# A nanobody against bacterial ATP synthase subunit delta

The starting design is a nanobody (VHH) modelled against a largely helical surface of bacterial ATP synthase subunit delta. The structures and binding changes described here are computational predictions, not experimental observations.

Target sequence: MKVSTTDYAKTLYEMTKGKSQGEIDGIVSDFAKFLLKKRQAGKIGKISEKFSQIWNAKNKTVDCEISSVQKLDDQVVEKIRKYVAEKYHAEKVNVENRIDGKLKGGIVIRVGNEMIDASVSGMIFRLKKSLTN

Starting nanobody: EVQLLESGGGEVQPGGSLRLSCAASGFTVRNYVMSWYRQAPGKQREWVSTIFSDDMEMYAESVKGRFTISRDNAKNTLYLQMSSLRAEDTAVYYCAKIRTSKDDSPSNPLIYWGQGTLVTVKP

Backbone model:
Amino acid sequence: MKVSTTDYAKTLYEMTKGKSQGEIDGIVSDFAKFLLKKRQAGKIGKISEKFSQIWNAKNKTVDCEISSVQKLDDQVVEKIRKYVAEKYHAEKVNVENRIDGKLKGGIVIRVGNEMIDASVSGMIFRLKKSLTN
Amino acid sequence: EVQLLESGGGEVQPGGSLRLSCAASGFTVRNYVMSWYRQAPGKQREWVSTIFSDDMEMYAESVKGRFTISRDNAKNTLYLQMSSLRAEDTAVYYCAKIRTSKDDSPSNPLIYWGQGTLVTVKP
Repeated sequence: MKVSTTDYAKTLYEMTKGKSQGEIDGIVSDFAKFLLKKRQAGKIGKISEKFSQIWNAKNKTVDCEISSVQKLDDQVVEKIRKYVAEKYHAEKVNVENRIDGKLKGGIVIRVGNEMIDASVSGMIFRLKKSLTN
Repeated sequence: EVQLLESGGGEVQPGGSLRLSCAASGFTVRNYVMSWYRQAPGKQREWVSTIFSDDMEMYAESVKGRFTISRDNAKNTLYLQMSSLRAEDTAVYYCAKIRTSKDDSPSNPLIYWGQGTLVTVKP
């Protein structure tokens, strides 16, 4: 009987809930070895994706990727963090600032499958504008 | 309606053995990921063992070599054979089935839980 990638991810989450990072790493390693032994290694990427979604939802955590032409000032990053936390009702926001030289300026904020374009979001655009003056 | 009924708990001396059973109704045990968890007084519920629908087994490090998970498909029952029991194995043990709802909302509960059965290993 086949086990879905969602079922694997749910199982992995419950196996790791309440554990330290070191314990989680060990459990994940054993789980990966199990998948390799069963010739299911091709599912690892999707399982990991589903696991992260479950983990973030259960811990009221949001992953946020900010793309900009240059490294953002810490004050700007913190304002974006606060905006994202309020918008998505999150207790924690993990921010990664990615430098993308192909941008003509402005900020692109990605949260999960959503993308917030500074040119579309008046709040983000005004925040950028106020911080550059 | 998914129902899980654990039994087989009780008092045992260190080094002793117990077999826990989990009678399932409302689904076929063979088709699902089934697990045992335990919760010691004052502690969070922790994972003990899982059996997958392809009969692969996984065990928490603390119970490897001492506990064996299995199922009897004709009786639709999950088992946990516990041996070489220690005081730290004292806990309420729960049978668990992974929820497979079409609604894949991450905020929904992930597991159907049984009521639990108490295992006490006397010091």

Numbering is sequential along each chain, with no antibody scheme. Target residues are labelled as such, and all others belong to the binder.

In CDR2, F52 rests against target V3, Y8, T11, F31 and F34, while M56 meets target F34 and K38, and M58 meets target M15, D30 and F31. In CDR3, L110 lies among target K10, Y13, E14, I54 and K58, and the loop's backbone hydrogen-bonds to target K10 and K58. CDR1 touches the target's N-terminus, and framework Y37 and W47 cover target E14 and M15. Each variant is compared with its parent, the best design so far.

## CDR3 and the CDR2 methionine patch

With N108Y, predicted binding comes out about equal to the parent's, and the parent is kept. Both residues hydrogen-bond to target K58 through the backbone, which needs no particular side chain.

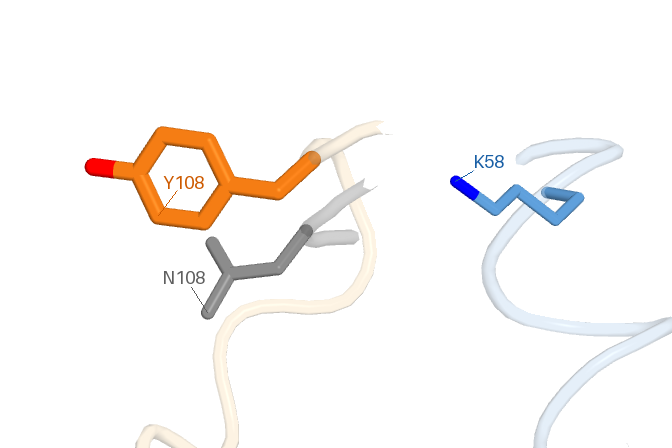
N108Y beside target K58, with the old side chain gray, the new one orange and target residues blue. These views use one predicted model apiece and draw its polar contacts as dashes; the discussion ignores those that don't recur across predictions.

M58V is likely detrimental to binding and is dropped. Methionine reaches target M15, D30 and F31, whereas the variant cannot be placed reliably. The shorter, branched valine may be unable to span this mostly nonpolar patch.

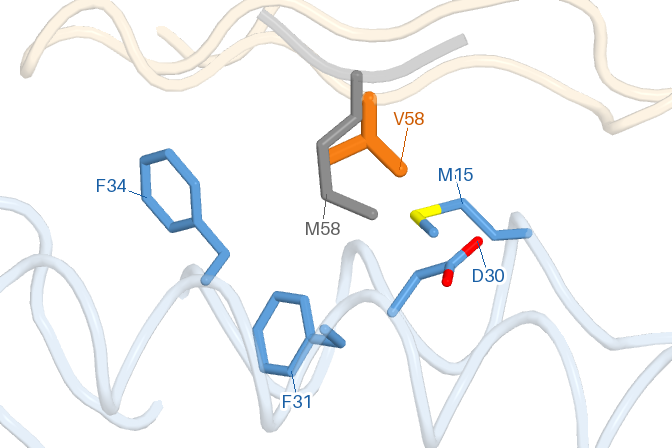
M58V with target M15, D30, F31 and F34.

K102E is expected to improve binding, and this variant becomes the parent. Neither residue holds a steady contact with the target. Elsewhere, Q44 gains a hydrogen bond to the backbone of target G18, and target K19 trades its salt bridge with E46 for a hydrogen bond to the R45 backbone. Any benefit appears indirect.

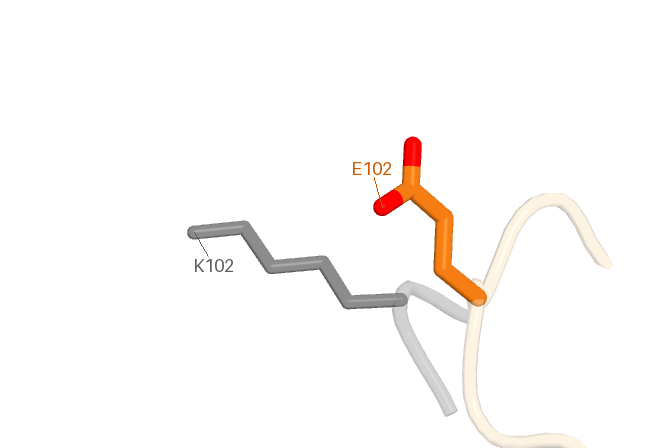
K102E, with the old binder laid onto the new pose and no target residue close enough to draw.

With D104A, computed binding comes out far weaker, so D104 stays. The aspartate has no lasting target contact, yet the variant has no dependable pose. The contacts do not explain this, although D104 might help shape CDR3.

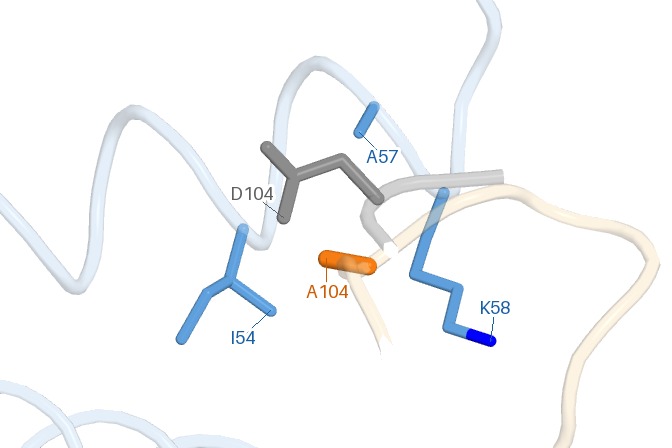
D104A with target I54, A57 and K58.

## The loops along the target helices

R99L is likely harmful to binding and is rejected. The backbone hydrogen bond to target K10 survives, but those from Q44 and R45 to target G18 and K19 disappear. The arginine may therefore influence how the whole nanobody sits.

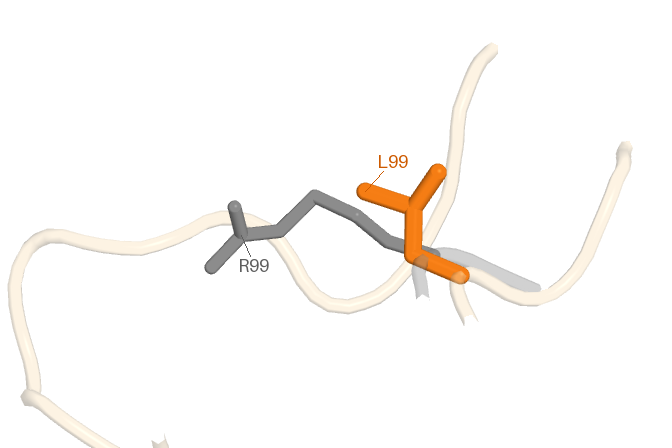
R99L, with no target residue close enough to draw.

L110E is expected to weaken binding and is discarded. In the parent, leucine lies against target K10, Y13, E14 and K58. Glutamate instead forms a salt bridge with target K10, and the pose shifts, adding contacts with target Y8, I27 and F31 while losing others with target D7, G18 and K19. An ion pair seems a poor exchange for nonpolar packing against a ring and the carbon stems of charged side chains.

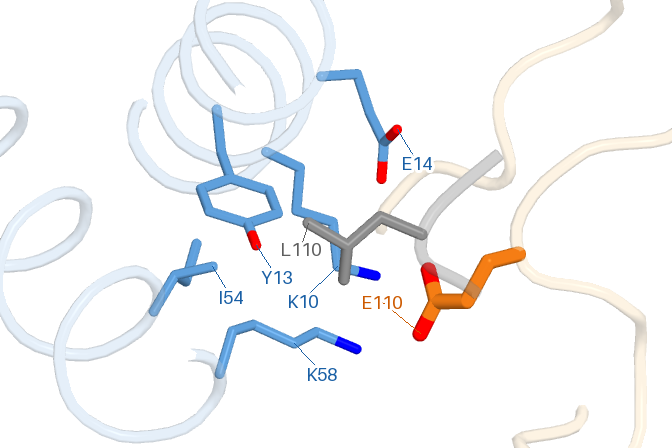
L110E with target K10, Y13, E14, I54 and K58.

With S101Q, modelled binding comes out about the same, and the parent stands. Serine only grazes target K10, while the longer glutamine hydrogen-bonds to target T6. Such a bond may gain little because it replaces bonds to water.

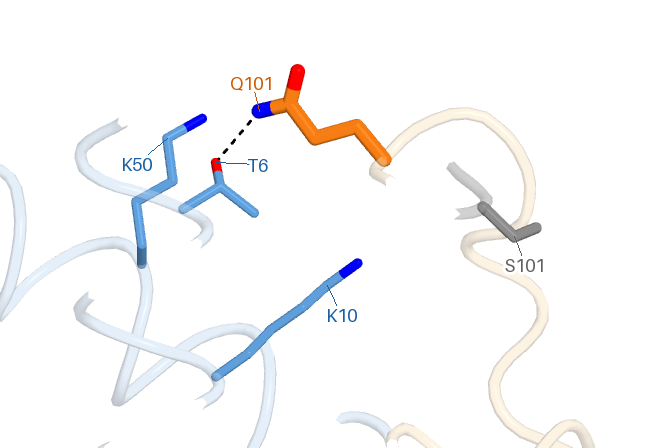
S101Q with target T6, K10 and K50.

F52V/P106K is likely very detrimental to binding, and neither substitution is kept. The parent's F52 contacts target V3, Y8, T11 and F34, while P106 touches target A57 and bonds through its backbone to target K58. The variant's placement is uncertain. Losing the aromatic ring is a plausible cause, but it cannot be separated from losing the rigid proline.

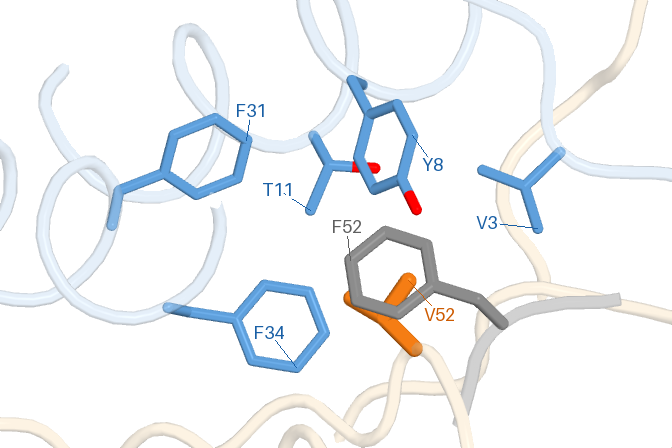
F52V with target V3, Y8, T11, F31 and F34.

E102R/I111F is expected to strengthen binding, and both substitutions pass into the new parent. Position 102 still has no steady partner. Isoleucine 111 touches target E14, and the broader phenylalanine reaches target T11 as well. Elsewhere, V33 moves from target D7 to T11, W47 gains target I27, and the E46 salt bridge returns in place of the Q44 and R45 hydrogen bonds. The ring's extra packing may help, but neither substitution is tested alone.

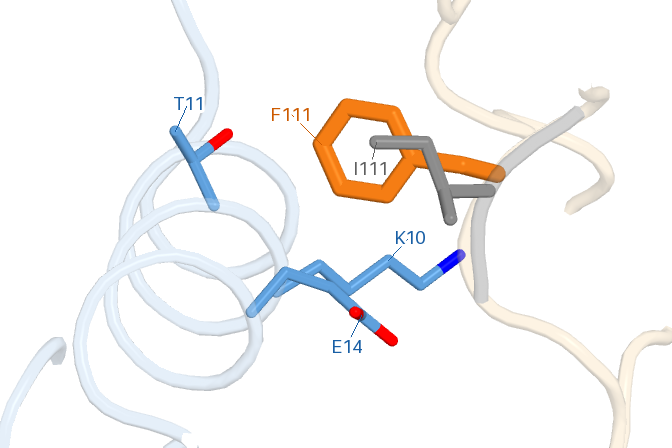
I111F with target K10, T11 and E14.

With S107L, predicted binding comes out level with the parent's, so serine stays. A backbone hydrogen bond to target K58 gives way to packing against target A57, perhaps an even trade.

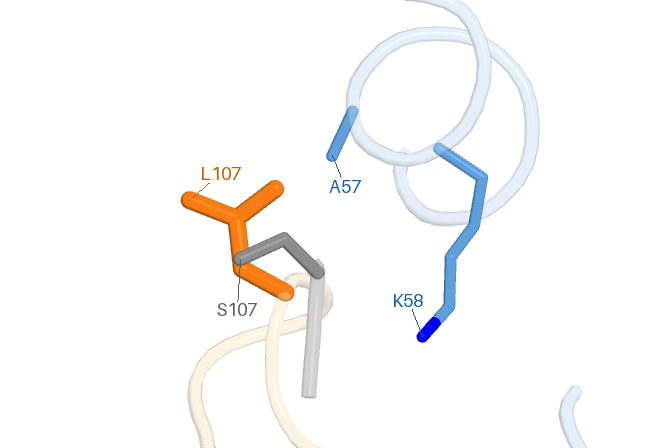
S107L with target A57 and K58.

L110F is likely unfavorable for binding and is set aside. Phenylalanine meets the same target residues as leucine: K10, Y13, E14, I54 and K58. However, R99 loses its backbone bond to target K10, and N31 and F52 lose target M1 and V3, although F52 gains target F31. The ring may be too bulky to fit without disturbing other contacts.

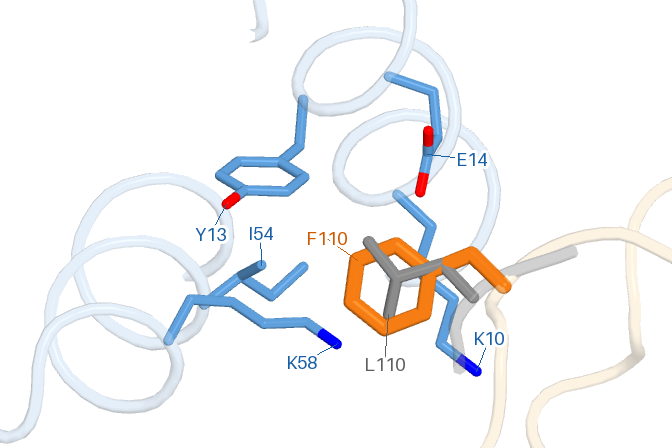
L110F with target K10, Y13, E14, I54 and K58.

## CDR2 and the other loops

S53P/S101G is expected to leave binding about as it is, and the parent is retained. Position 53 moves from target M1 to V3, and position 101 gives up its faint contact with target K10. D54 exchanges a hydrogen bond to target Y8 for a salt bridge with target K38, so gains and losses may cancel.

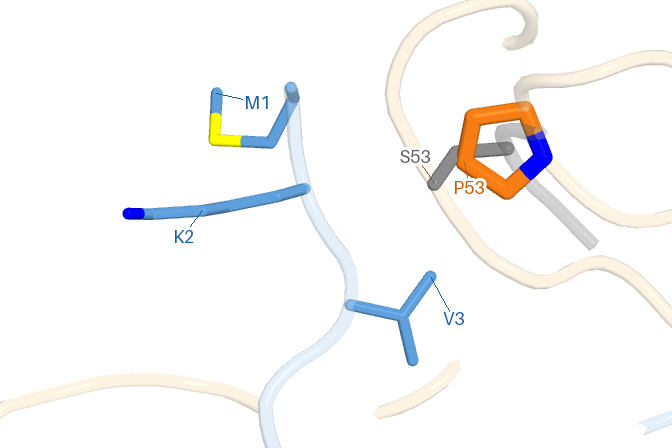
S53P with target M1, K2 and V3.

With M56L/P106Y, computed binding comes out roughly unchanged, and the pair is not adopted. Position 56 shifts from target Y8 and F34 to target F34 and K38. Proline 106 only brushes the target in this parent, whereas tyrosine lies against target K10, Q53, I54 and A57 and makes a backbone bond to target K58. Contacts lost by V33, W47 and D54 may offset this wider footprint.

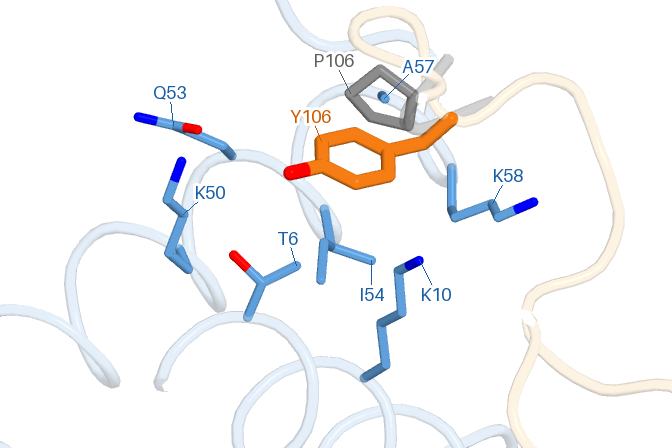
P106Y with nearby target residues, including K10, Q53, I54, A57 and K58.

F52R is likely severely detrimental to binding, so F52 remains. The ring sits against target V3, Y8 and T11, and no trustworthy pose emerges with arginine. A flexible, charged side chain probably suits this largely nonpolar site poorly.

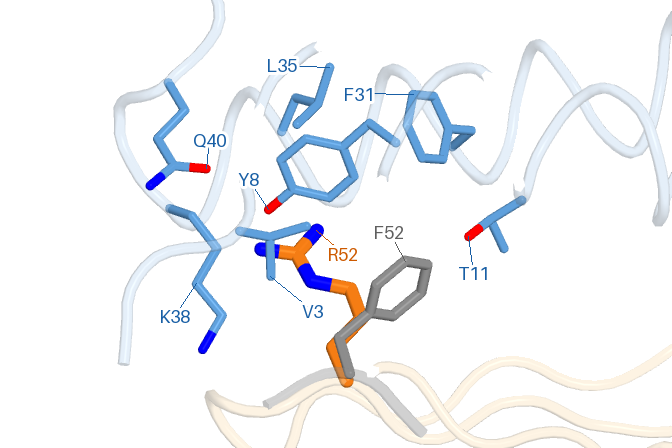
F52R laid onto the earlier design's pose, with target residues including V3, Y8, T11, F31 and K38.

V33F is expected to weaken binding and is dropped. Valine touches target T11, whereas phenylalanine takes up target V3 and Y8, the very residues that F52 now loses. This suggests that the two rings compete for one surface.

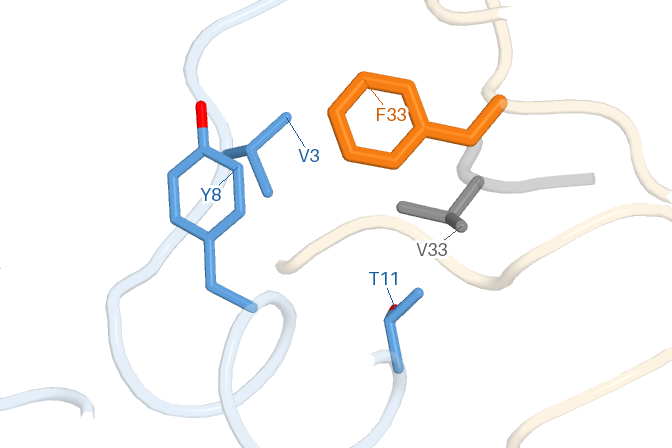
V33F with target V3, Y8 and T11.

With E57M, modelled binding comes out about equal, leaving the parent in place. Glutamate just skims target F34 and methionine makes no stable contact, as befits a peripheral position.

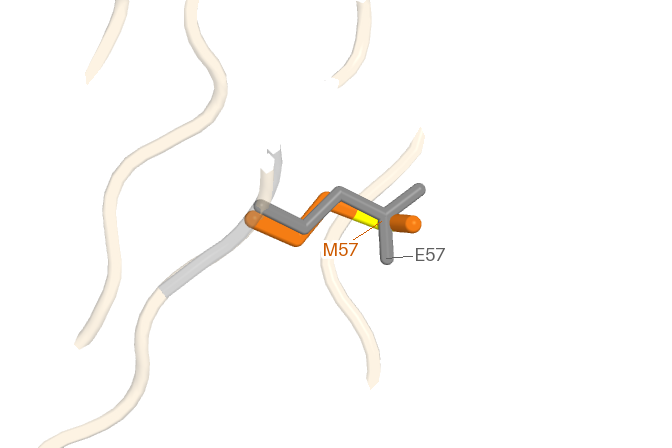
E57M, with no target residue close enough to draw.

P106V/L110D is likely highly damaging to binding and is rejected. Valine settles against target I54, which proline only brushes. Aspartate gives up leucine's packing and puts a negative charge near target E14. Lost packing and repulsion are plausible causes, in keeping with L110E, though a contribution from P106V cannot be excluded.

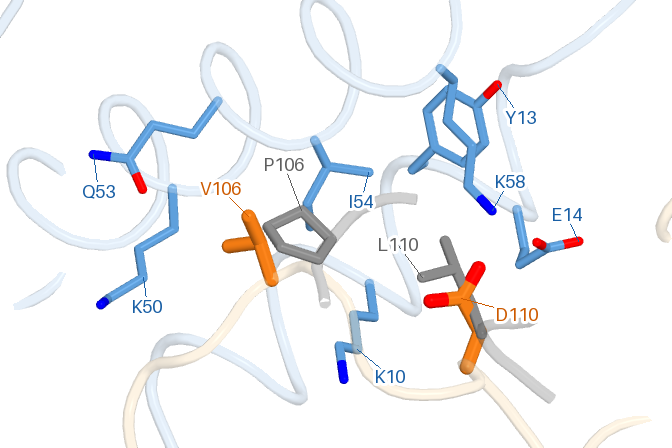
P106V/L110D with target residues including K10, Y13, E14, I54 and K58.

M56S is expected to improve binding greatly and is carried forward. Methionine lies against target Y8 and F34, while serine contacts target F34 and K38 and hydrogen-bonds to that lysine. Y37 and Q44 also gain hydrogen bonds to the target backbone at M15 and G18, as the E46 salt bridge and the W47 contact with target I27 are lost. A small hydroxyl side chain may suit this boundary between ring and charge, and let the framework settle differently. Leucine, tried alongside P106Y, reaches the same residues but has no hydroxyl to offer.

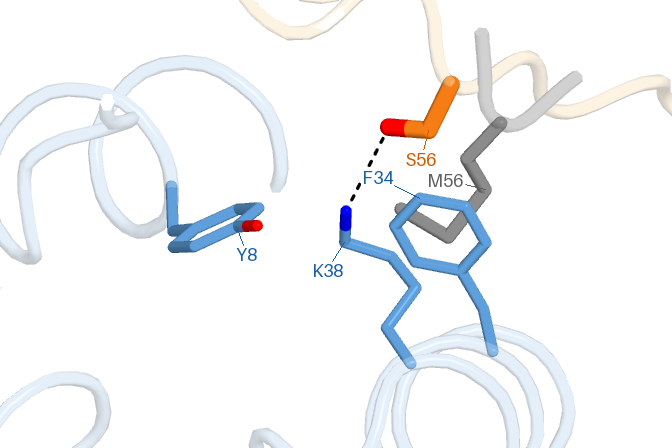
M56S with target Y8, F34 and K38.

## The whole interface

The best design carries M56S/K102R/I111F relative to the start. It is predicted to bind far more strongly, and its interface is modelled with confidence.

Final nanobody: EVQLLESGGGEVQPGGSLRLSCAASGFTVRNYVMSWYRQAPGKQREWVSTIFSDDSEMYAESVKGRFTISRDNAKNTLYLQMSSLRAEDTAVYYCAKIRTSRDDSPSNPLFYWGQGTLVTVKP

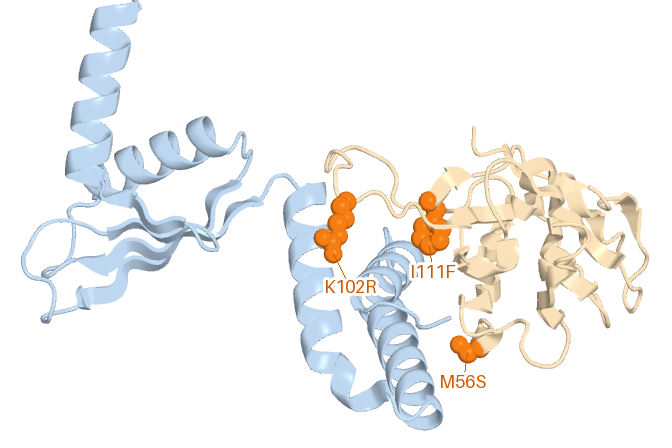
The final complex, with the target pale blue, the binder pale orange and side chains that differ from the start as orange spheres.

The predictions favor a binder built on nonpolar anchors: phenylalanine at 52 against target V3, Y8, T11 and F34, a long methionine at 58 against target F31 and F34, and leucine at 110 among target K10, Y13, I54 and K58. They also favor a small, polar residue at 56 beside target K38. Phenylalanine at 111 fits over target T11 and E14, though its predicted benefit is seen only together with E102R. R99 and D104 are worth keeping for reasons that their contacts leave unclear, while positions 57, 101, 107 and 108 tolerate the substitutions tried.

The changes to avoid, by these predictions, are charge at 52 or 110, a bulky ring at 33 or 110, and a short, branched side chain at 58.